# Reading a minibinder interface on a phosphopantetheinyl transferase domain

A phenylalanine presents its ring from a loop of the target, a 4'-phosphopantetheinyl transferase domain-containing protein, at a site that mixes nonpolar and charged side chains. Facing it is a 63-residue minibinder. All structures and binding changes here are a computer model's predictions, not experimental observations.

Target sequence: MGEITWRGAMIAWAHTSAFDVAEADLAAMGERQLARYRQLDGARASGFLAGRALIRELVLRLGGGPVVHLDSACERCGDDHAAPRIDGFMISVSHAGDLVAVAVAPGMDPLGVDVEADADRTRVAELGPMFAPVSAPDLAGWTRIEAAVKADGRGFAIDPRDVRLEPQPQHEGSPMQAPPTWLADVPDRTSRLQVATLPGPTGYTLSVARG

Starting binder: MSKEDYEEIIDYFDLDDYGISDKEVEEIFESIYEEIMSEEEFEELDKAEKYELFRKIYIRLFA

Folding the sequences together gives this model.
């Protein structure tokens, strides 16, 4: 398990095998969370459980709780497939193979996280032609776009080709080499999002976006 | 649509981030895809065209 703090968000990751969470602990996060888990199997179930365990850990560390009850009901259909919500915090979850990454921050500022396995670089590159005539993003660029879309919260109603990333210059006065940042322009959004690719788990590329 | 197509949909739109099952993806995407085009037409799509189709279906369901 690893973690980093960036712009007031805690970002943590773990392999799904690192968790042994009882169904009772998941039920304490909401009976509908347990019901959703029981509809999954194999790697999907393990990833879901690990994601919920990380959310609980980070919310507690950020001063939430003692009960971390999540609402993931979709506003359109009522099924539990929406991004998980809890009053007072922003949450984003991302999966890549047997790795889960979670970002949590207090407040209401937008937050998104995306992680991809470096082994998937070739598969992601196959989408490159859809960006023509503009240069296609590399894997890190793709994770930055997806983090920004998730932070924006309108999902992939936003065309990823319309997200523009402007690198921010690094200041020489900075005490240590901070991760490079981008400003993301998302269609029909008045404020820009700040985005970074962070040092995450070996073999993965991880990006985070904040409003 | 093939199993590979469903895996791509899940990956493109981060559907496993929300705890959606493979069965739910198959049921949802198959029912809507059949309203839009034939299997013959689908098999002729390139990857970018498939992405556009998948995004249209995603928007109907999640946006």
């Amino acid at each position: 398990m690893g973690e980093i703090t960036w712009r007031g968000a805690m970002i943590a990751w773990a392999h799904t095998s690192a968790f042994d969470v009882a169904e009772a602990d998941l039920a304490a996060m909401g009976e509908r969370q347990l019901a959703r888990y029981r509809q999954l199997d194999g790697a999907r179930a393990s990833g879901f459980l690990a994601g919920r365990a990380l959310i609980r850990e980070l919310v507690l560390r950020l001063g939430g709780g003692p009960v971390v009850h999540l609402d993931s009901a979709c506003e359109r259909c009522g099924d539990d497939h929406a991004a998980p919500r809890i009053d007072g915090f922003m949450i984003s979850v991302s999966h890549a193979g047997d790795l889960v990454a979670v970002a949590v921050a207090p407040g209401m500022d937008p937050l998104g996280v995306d992680v991809e396995a470096d082994a998937d670089r070739t598969r992601v590159a196959e989408l490159g032609p859809m960006f023509a005539p503009v240069s296609a993003p590399d894997l890190a660029g793709w994770t930055r776009i997806e983090a920004a879309v998730k932070a924006d919260g309108r999902g992939f109603a936003i065309d990823p080709r319309d997200v523009r990333l402007e690198p921010q210059p690094q200041h020489e006065g900075s005490p240590m080499q901070a991760p490079p940042t981008w400003l993301a322009d998302v269609p029909d959004r008045t404020s820009r999002l700040q985005v970074a690719t962070l040092p995450g788990p070996t073999g993965y590329t991880l990006s985070v976006a904040r409003g | 649509m093939s199993k590979e197509d469903y895996e791509e949909i899940i990956d493109y739109f981060d559907l496993d981030d929300y705890g959606i099952s493979d069965k739910e993806v198959e049921e949802i995407f198959e029912s809507i895809y059949e309203e839009i085009m034939s299997e013959e037409e689908f098999e002729e799509l390139d990857k970018a065209e498939k992405y556009e189709l998948f995004r249209k279906i995603y928007i109907r369901l999640f946006a």

Each round makes one or two substitutions in the baseline, the best binder up to that point.

## Helix 4 and the central loop

What is the verdict on R60A? Highly beneficial for predicted binding. On binder helix 4, R60 only grazes the target's R76, and alanine has no lasting contact. The binder shifts, its D11 losing a salt bridge to target R123 while its Y12 gains hydrogen bonds to target R123 and E126. Removing a positive charge near R76 may permit this new seating. R60A joins the baseline.

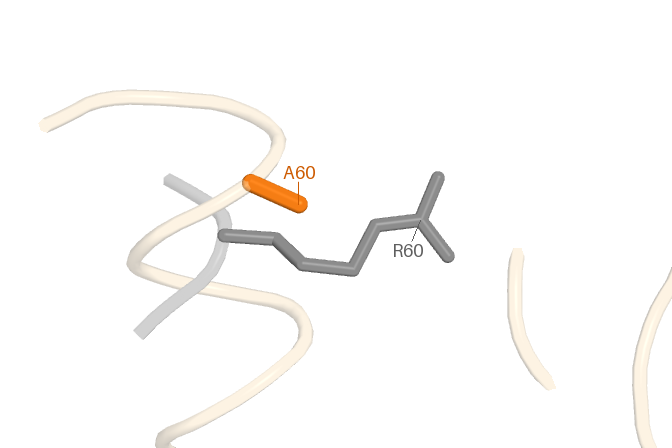
R60A with the old binder laid onto the new pose, the old side chain gray and the new orange; target residues, blue in other close-ups, are too distant to appear. Throughout, dashed lines are the polar contacts of just the one model drawn; the discussion ignores those that don't recur across predictions.

Does D17N+E24D make the association less stable? Yes, much less stable in the model. In the binder's central loop, D17 hydrogen bonds to target S94 and H95 and forms a salt bridge with K150, whereas asparagine merely brushes them. On binder helix 2, D24 keeps the bridge to target R76. The lost charge at 17 is the likelier cause, though the pair is tested together.

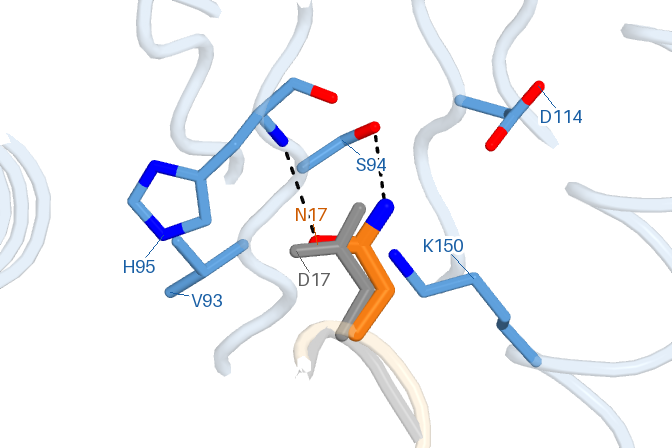
D17N beside target V93, S94, H95, D114 and K150.

How does Y18D+E24P stack up against the baseline? Far behind on predicted binding, with no reliable pose from which to read new contacts. In the baseline, binder Y18 hydrogen bonds to target E146 and nestles against V149, K150, G155 and F156. Aspartate could repel E146, while proline cannot keep binder E24's bridge to target R76 and may disturb helix 2.

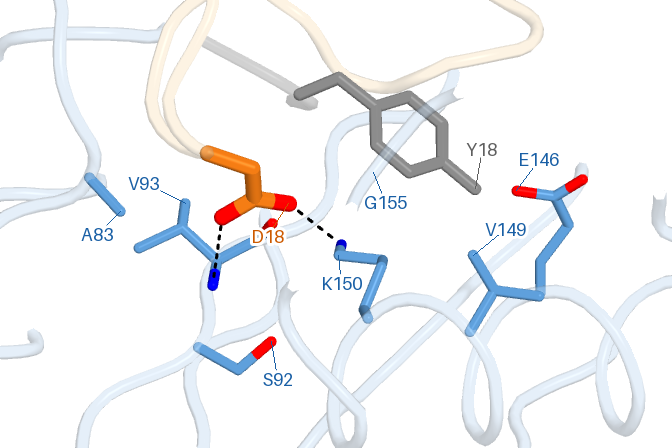
Y18D with target residues including E146, V149, K150 and G155.

Does R55E enhance affinity? No, computed affinity is greatly diminished. On helix 4, binder R55 lies against target F156 and pairs with D159. Glutamate still touches F156 and hydrogen bonds to the D159 backbone, but it puts acid beside acid, probably turning attraction into repulsion.

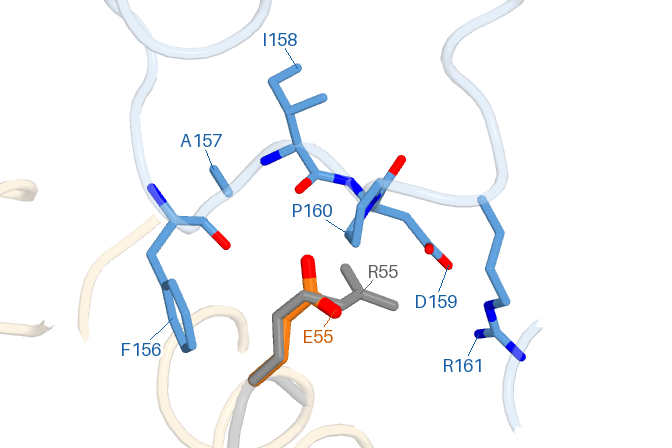
R55E beside the target stretch from F156 to R161.

And the verdict on F62L? Detrimental, by prediction. Near the end of binder helix 4, both side chains rest against target R76, though a flat ring may suit arginine better. Farther away, binder I10 loses touch with target R44, and binder Y12 loses its hydrogen bonds.

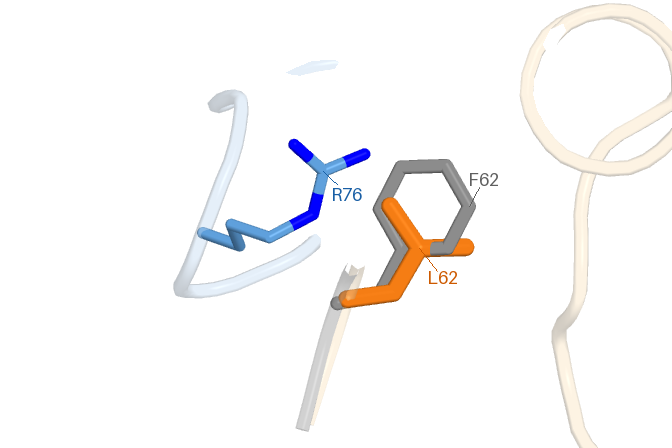
F62L next to target R76.

Does Y51V destabilize the complex? Yes, the modelled association is less stable. From helix 4, binder Y51 spans a nonpolar patch of target L127, M130, F156 and P160, while valine hardly reaches M130. It seems too short to cover this surface, and its branched shape is also less suited to helices.

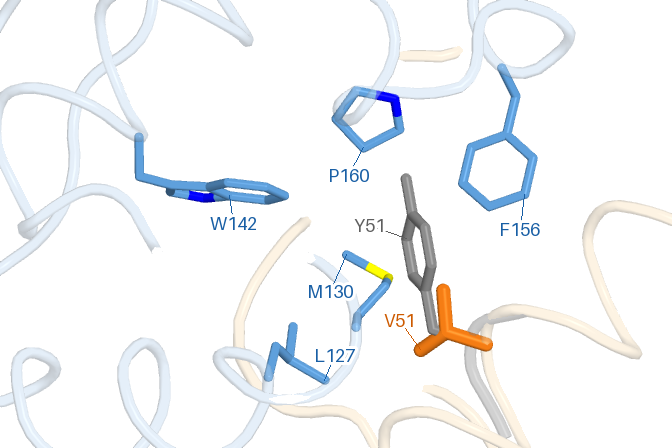
Y51V among target L127, M130, W142, F156 and P160.

Where does K56E stand against the baseline? Roughly level on predicted binding. Neither lysine nor glutamate at this helix 4 position holds a target contact, which probably explains the tolerance. The baseline still carries only R60A.

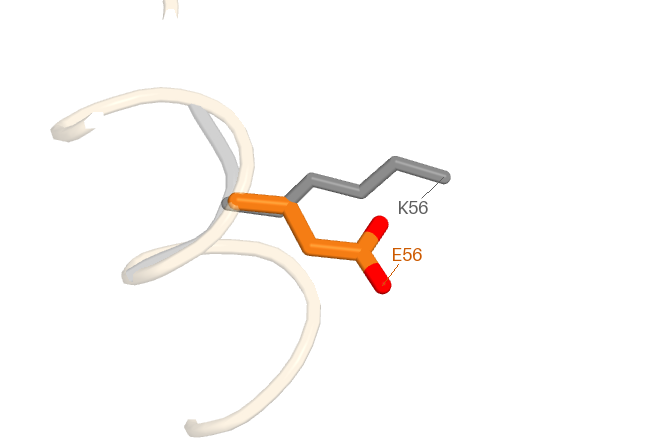
K56E, with no target residue near enough to draw.

## Helix 1 and the nonpolar contacts

Does Y18L+A48G show enhanced affinity? No, expected affinity falls sharply. In the binder loop, leucine retains only target F156 from tyrosine's neighbors and cannot hydrogen bond to E146. On helix 4, A48 fits against target L127, P129 and M130, a surface that glycine only skims. Both substitutions remove packing, so either could contribute.

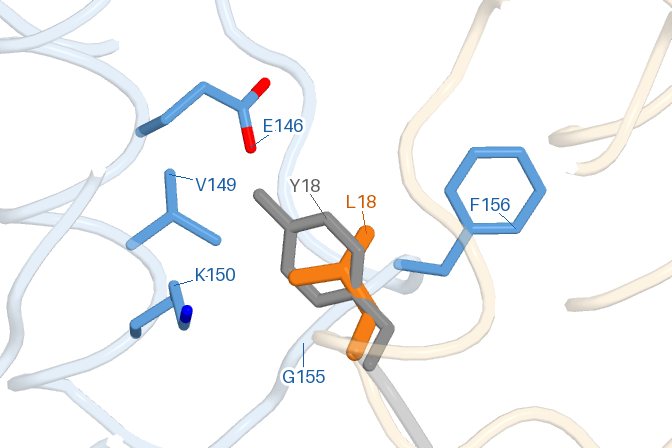
Y18L with target E146, V149, K150, G155 and F156.

What is the verdict on I10M? Detrimental to computed binding. On helix 1, binder I10 leans on target R44, which methionine scarcely meets. The stiffer isoleucine may fit better along the arginine's hydrocarbon stem.

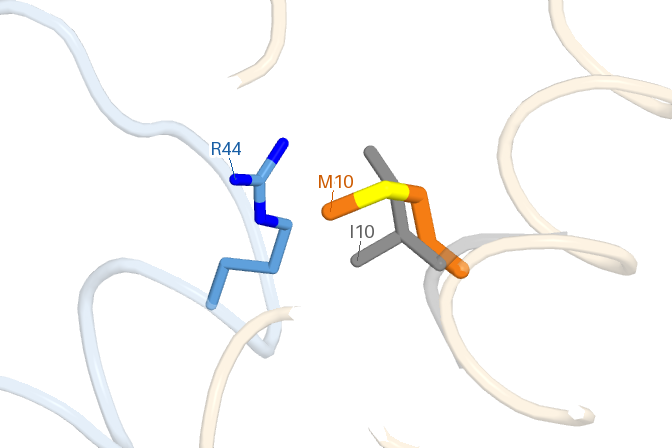
I10M next to target R44.

Does Y12W+Y58M weaken the association? Yes, the predicted loss is large. On helix 1, tryptophan touches target L127 but gives up Y12's hydrogen bonds to target R123 and E126. On helix 4, methionine keeps Y58's contact with target F156 but loses A157. The binder also shifts, breaking the hydrogen bond from its Y18 to target E146, so the cost may be spread across the interface.

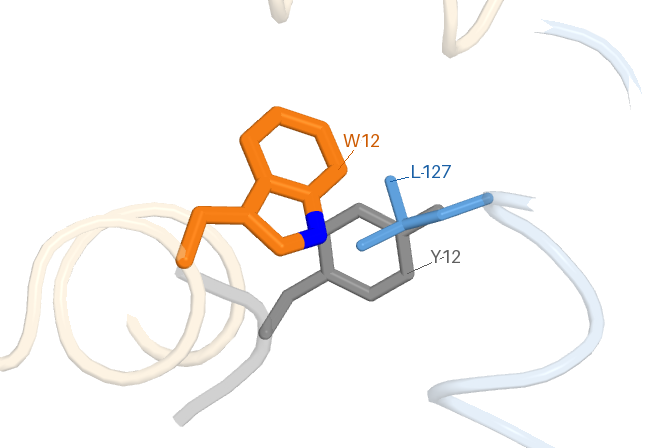
Y12W near target L127, with the old binder laid onto the new pose.

How does I20V+E52Q compare with the baseline? Ahead of it on modelled binding. In the binder loop, valine touches target F156 just as isoleucine does. On helix 4, glutamine stays against target M130 but gives up E52's salt bridge to target R161. These contacts do not explain the gain, and neither substitution can be credited alone. Both are carried forward.

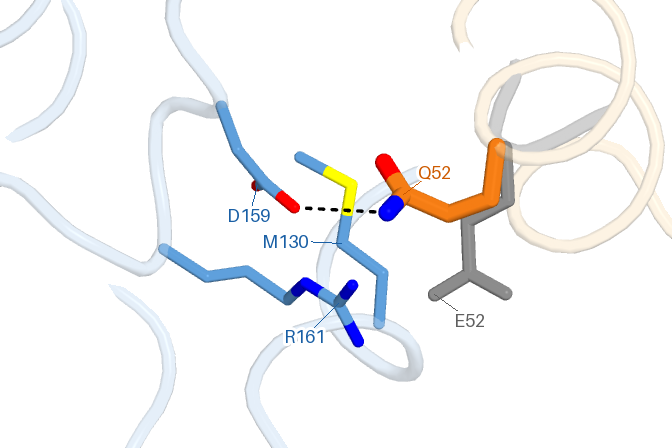
E52Q with target M130, D159 and R161.

## Helix 2 and the loop's polar neighbors

Does G19E+E24Y raise affinity over the baseline? No, predicted affinity is much diminished. In the binder loop, glutamate keeps glycine's backbone hydrogen bond to target H81 and adds contact with A82 and A83. On helix 2, tyrosine trades the salt bridge to target R76 for contact with C77 and H81. Losing that bridge or glycine's flexibility may outweigh the added packing.

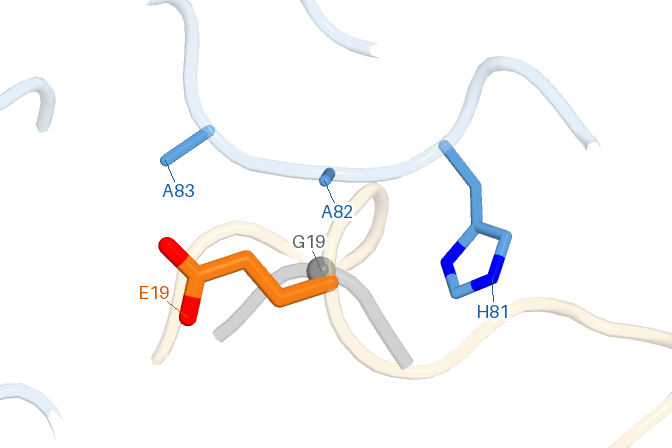
G19E beside target H81, A82 and A83.

What is the verdict on D22N+E24D? Detrimental in the model. On helix 2, binder D22 forms a salt bridge with target R44, while asparagine finds no steady partner. Binder D24 again preserves the bridge to target R76. The lost charge at 22 is a plausible cause, even though binder D11 picks up R44, but shortening E24 may also carry a cost.

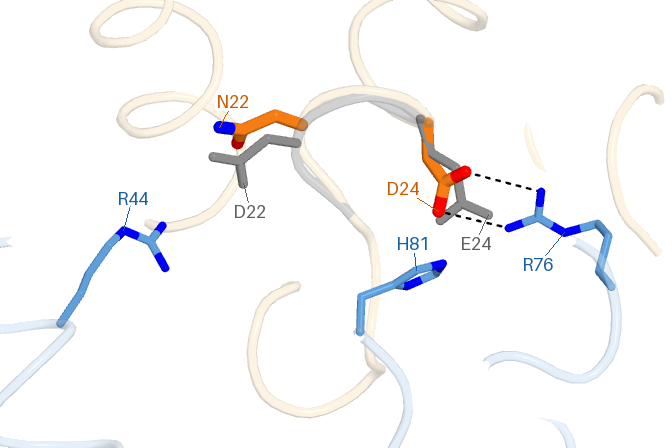
D22N+E24D with target R44, R76 and H81.

Does D14K+K56E make the association less stable? No, it is predicted to become more stable. In the binder loop, D14 pairs with target R123 but sits close to the acidic D114, E116 and E146. Lysine, despite lying near R123, forms a salt bridge with target E116 and hydrogen bonds to the backbone of H95 and V115. Binder E56 has no steady contact, and K56E is neutral alone on the earlier baseline, so D14K probably supplies the gain. Both enter the baseline.

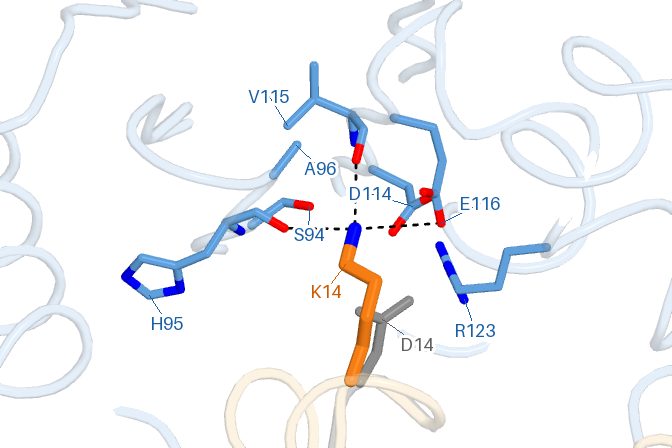
D14K among target residues including H95, D114, V115, E116 and R123.

How does S21Q stack up against the baseline? About level on computed binding. Serine in the binder loop touches target H81, and glutamine adds a hydrogen bond to it, while binder K23 gains a salt bridge to target D79. These polar links may do little more than replace interactions with water. S21 stays.

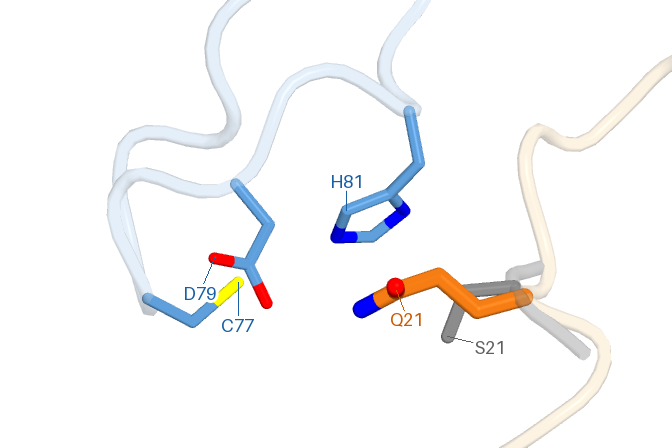
S21Q beside target C77, D79 and H81.

## The whole interface

The best design carries R60A+I20V+E52Q+D14K+K56E. It is predicted to bind far better than the starting binder, and its interface is modelled with confidence.

Final binder: MSKEDYEEIIDYFKLDDYGVSDKEVEEIFESIYEEIMSEEEFEELDKAEKYQLFREIYIALFA

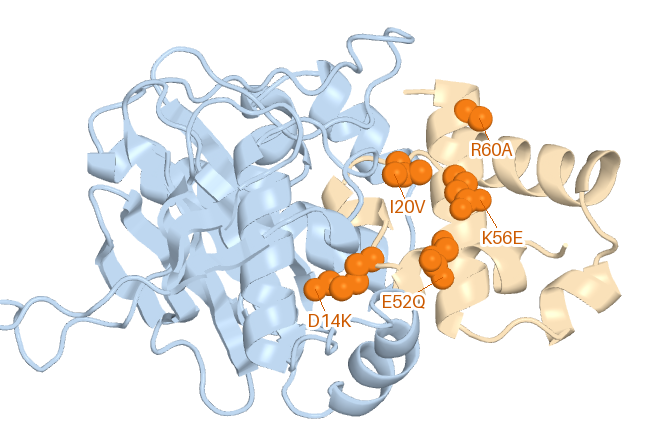
The final complex, with the target pale blue, the binder pale orange and side chains that differ from the start as orange spheres.

The predictions favor a binder whose charges match each local patch. That means lysine at 14 for the acidic cluster around target E116, aspartate at 17 for target S94, H95 and K150, acids at 22 and 24 for target R44 and R76, and arginine at 55 beside target D159. Alanine is preferred to arginine at binder position 60, and valine at 20 with glutamine at 52 is favored as a pair. Positions 21 and 56 tolerate the alternatives tried.

They also favor well-filled nonpolar contacts. Binder Y18 and Y51 both meet target F156, with Y18 reaching target E146 and Y51 covering target L127 and M130. Isoleucine at 10 and phenylalanine at 62 suit target R44 and R76. Support for binder Y12, D17, Y18, G19, D22, E24, A48 and Y58 comes only from paired substitutions, so their individual roles are less certain. On these predictions, avoid placing acids against the target's acidic patches, neutralizing the acids that face its K150 and R44, and replacing interface aromatic rings with smaller side chains.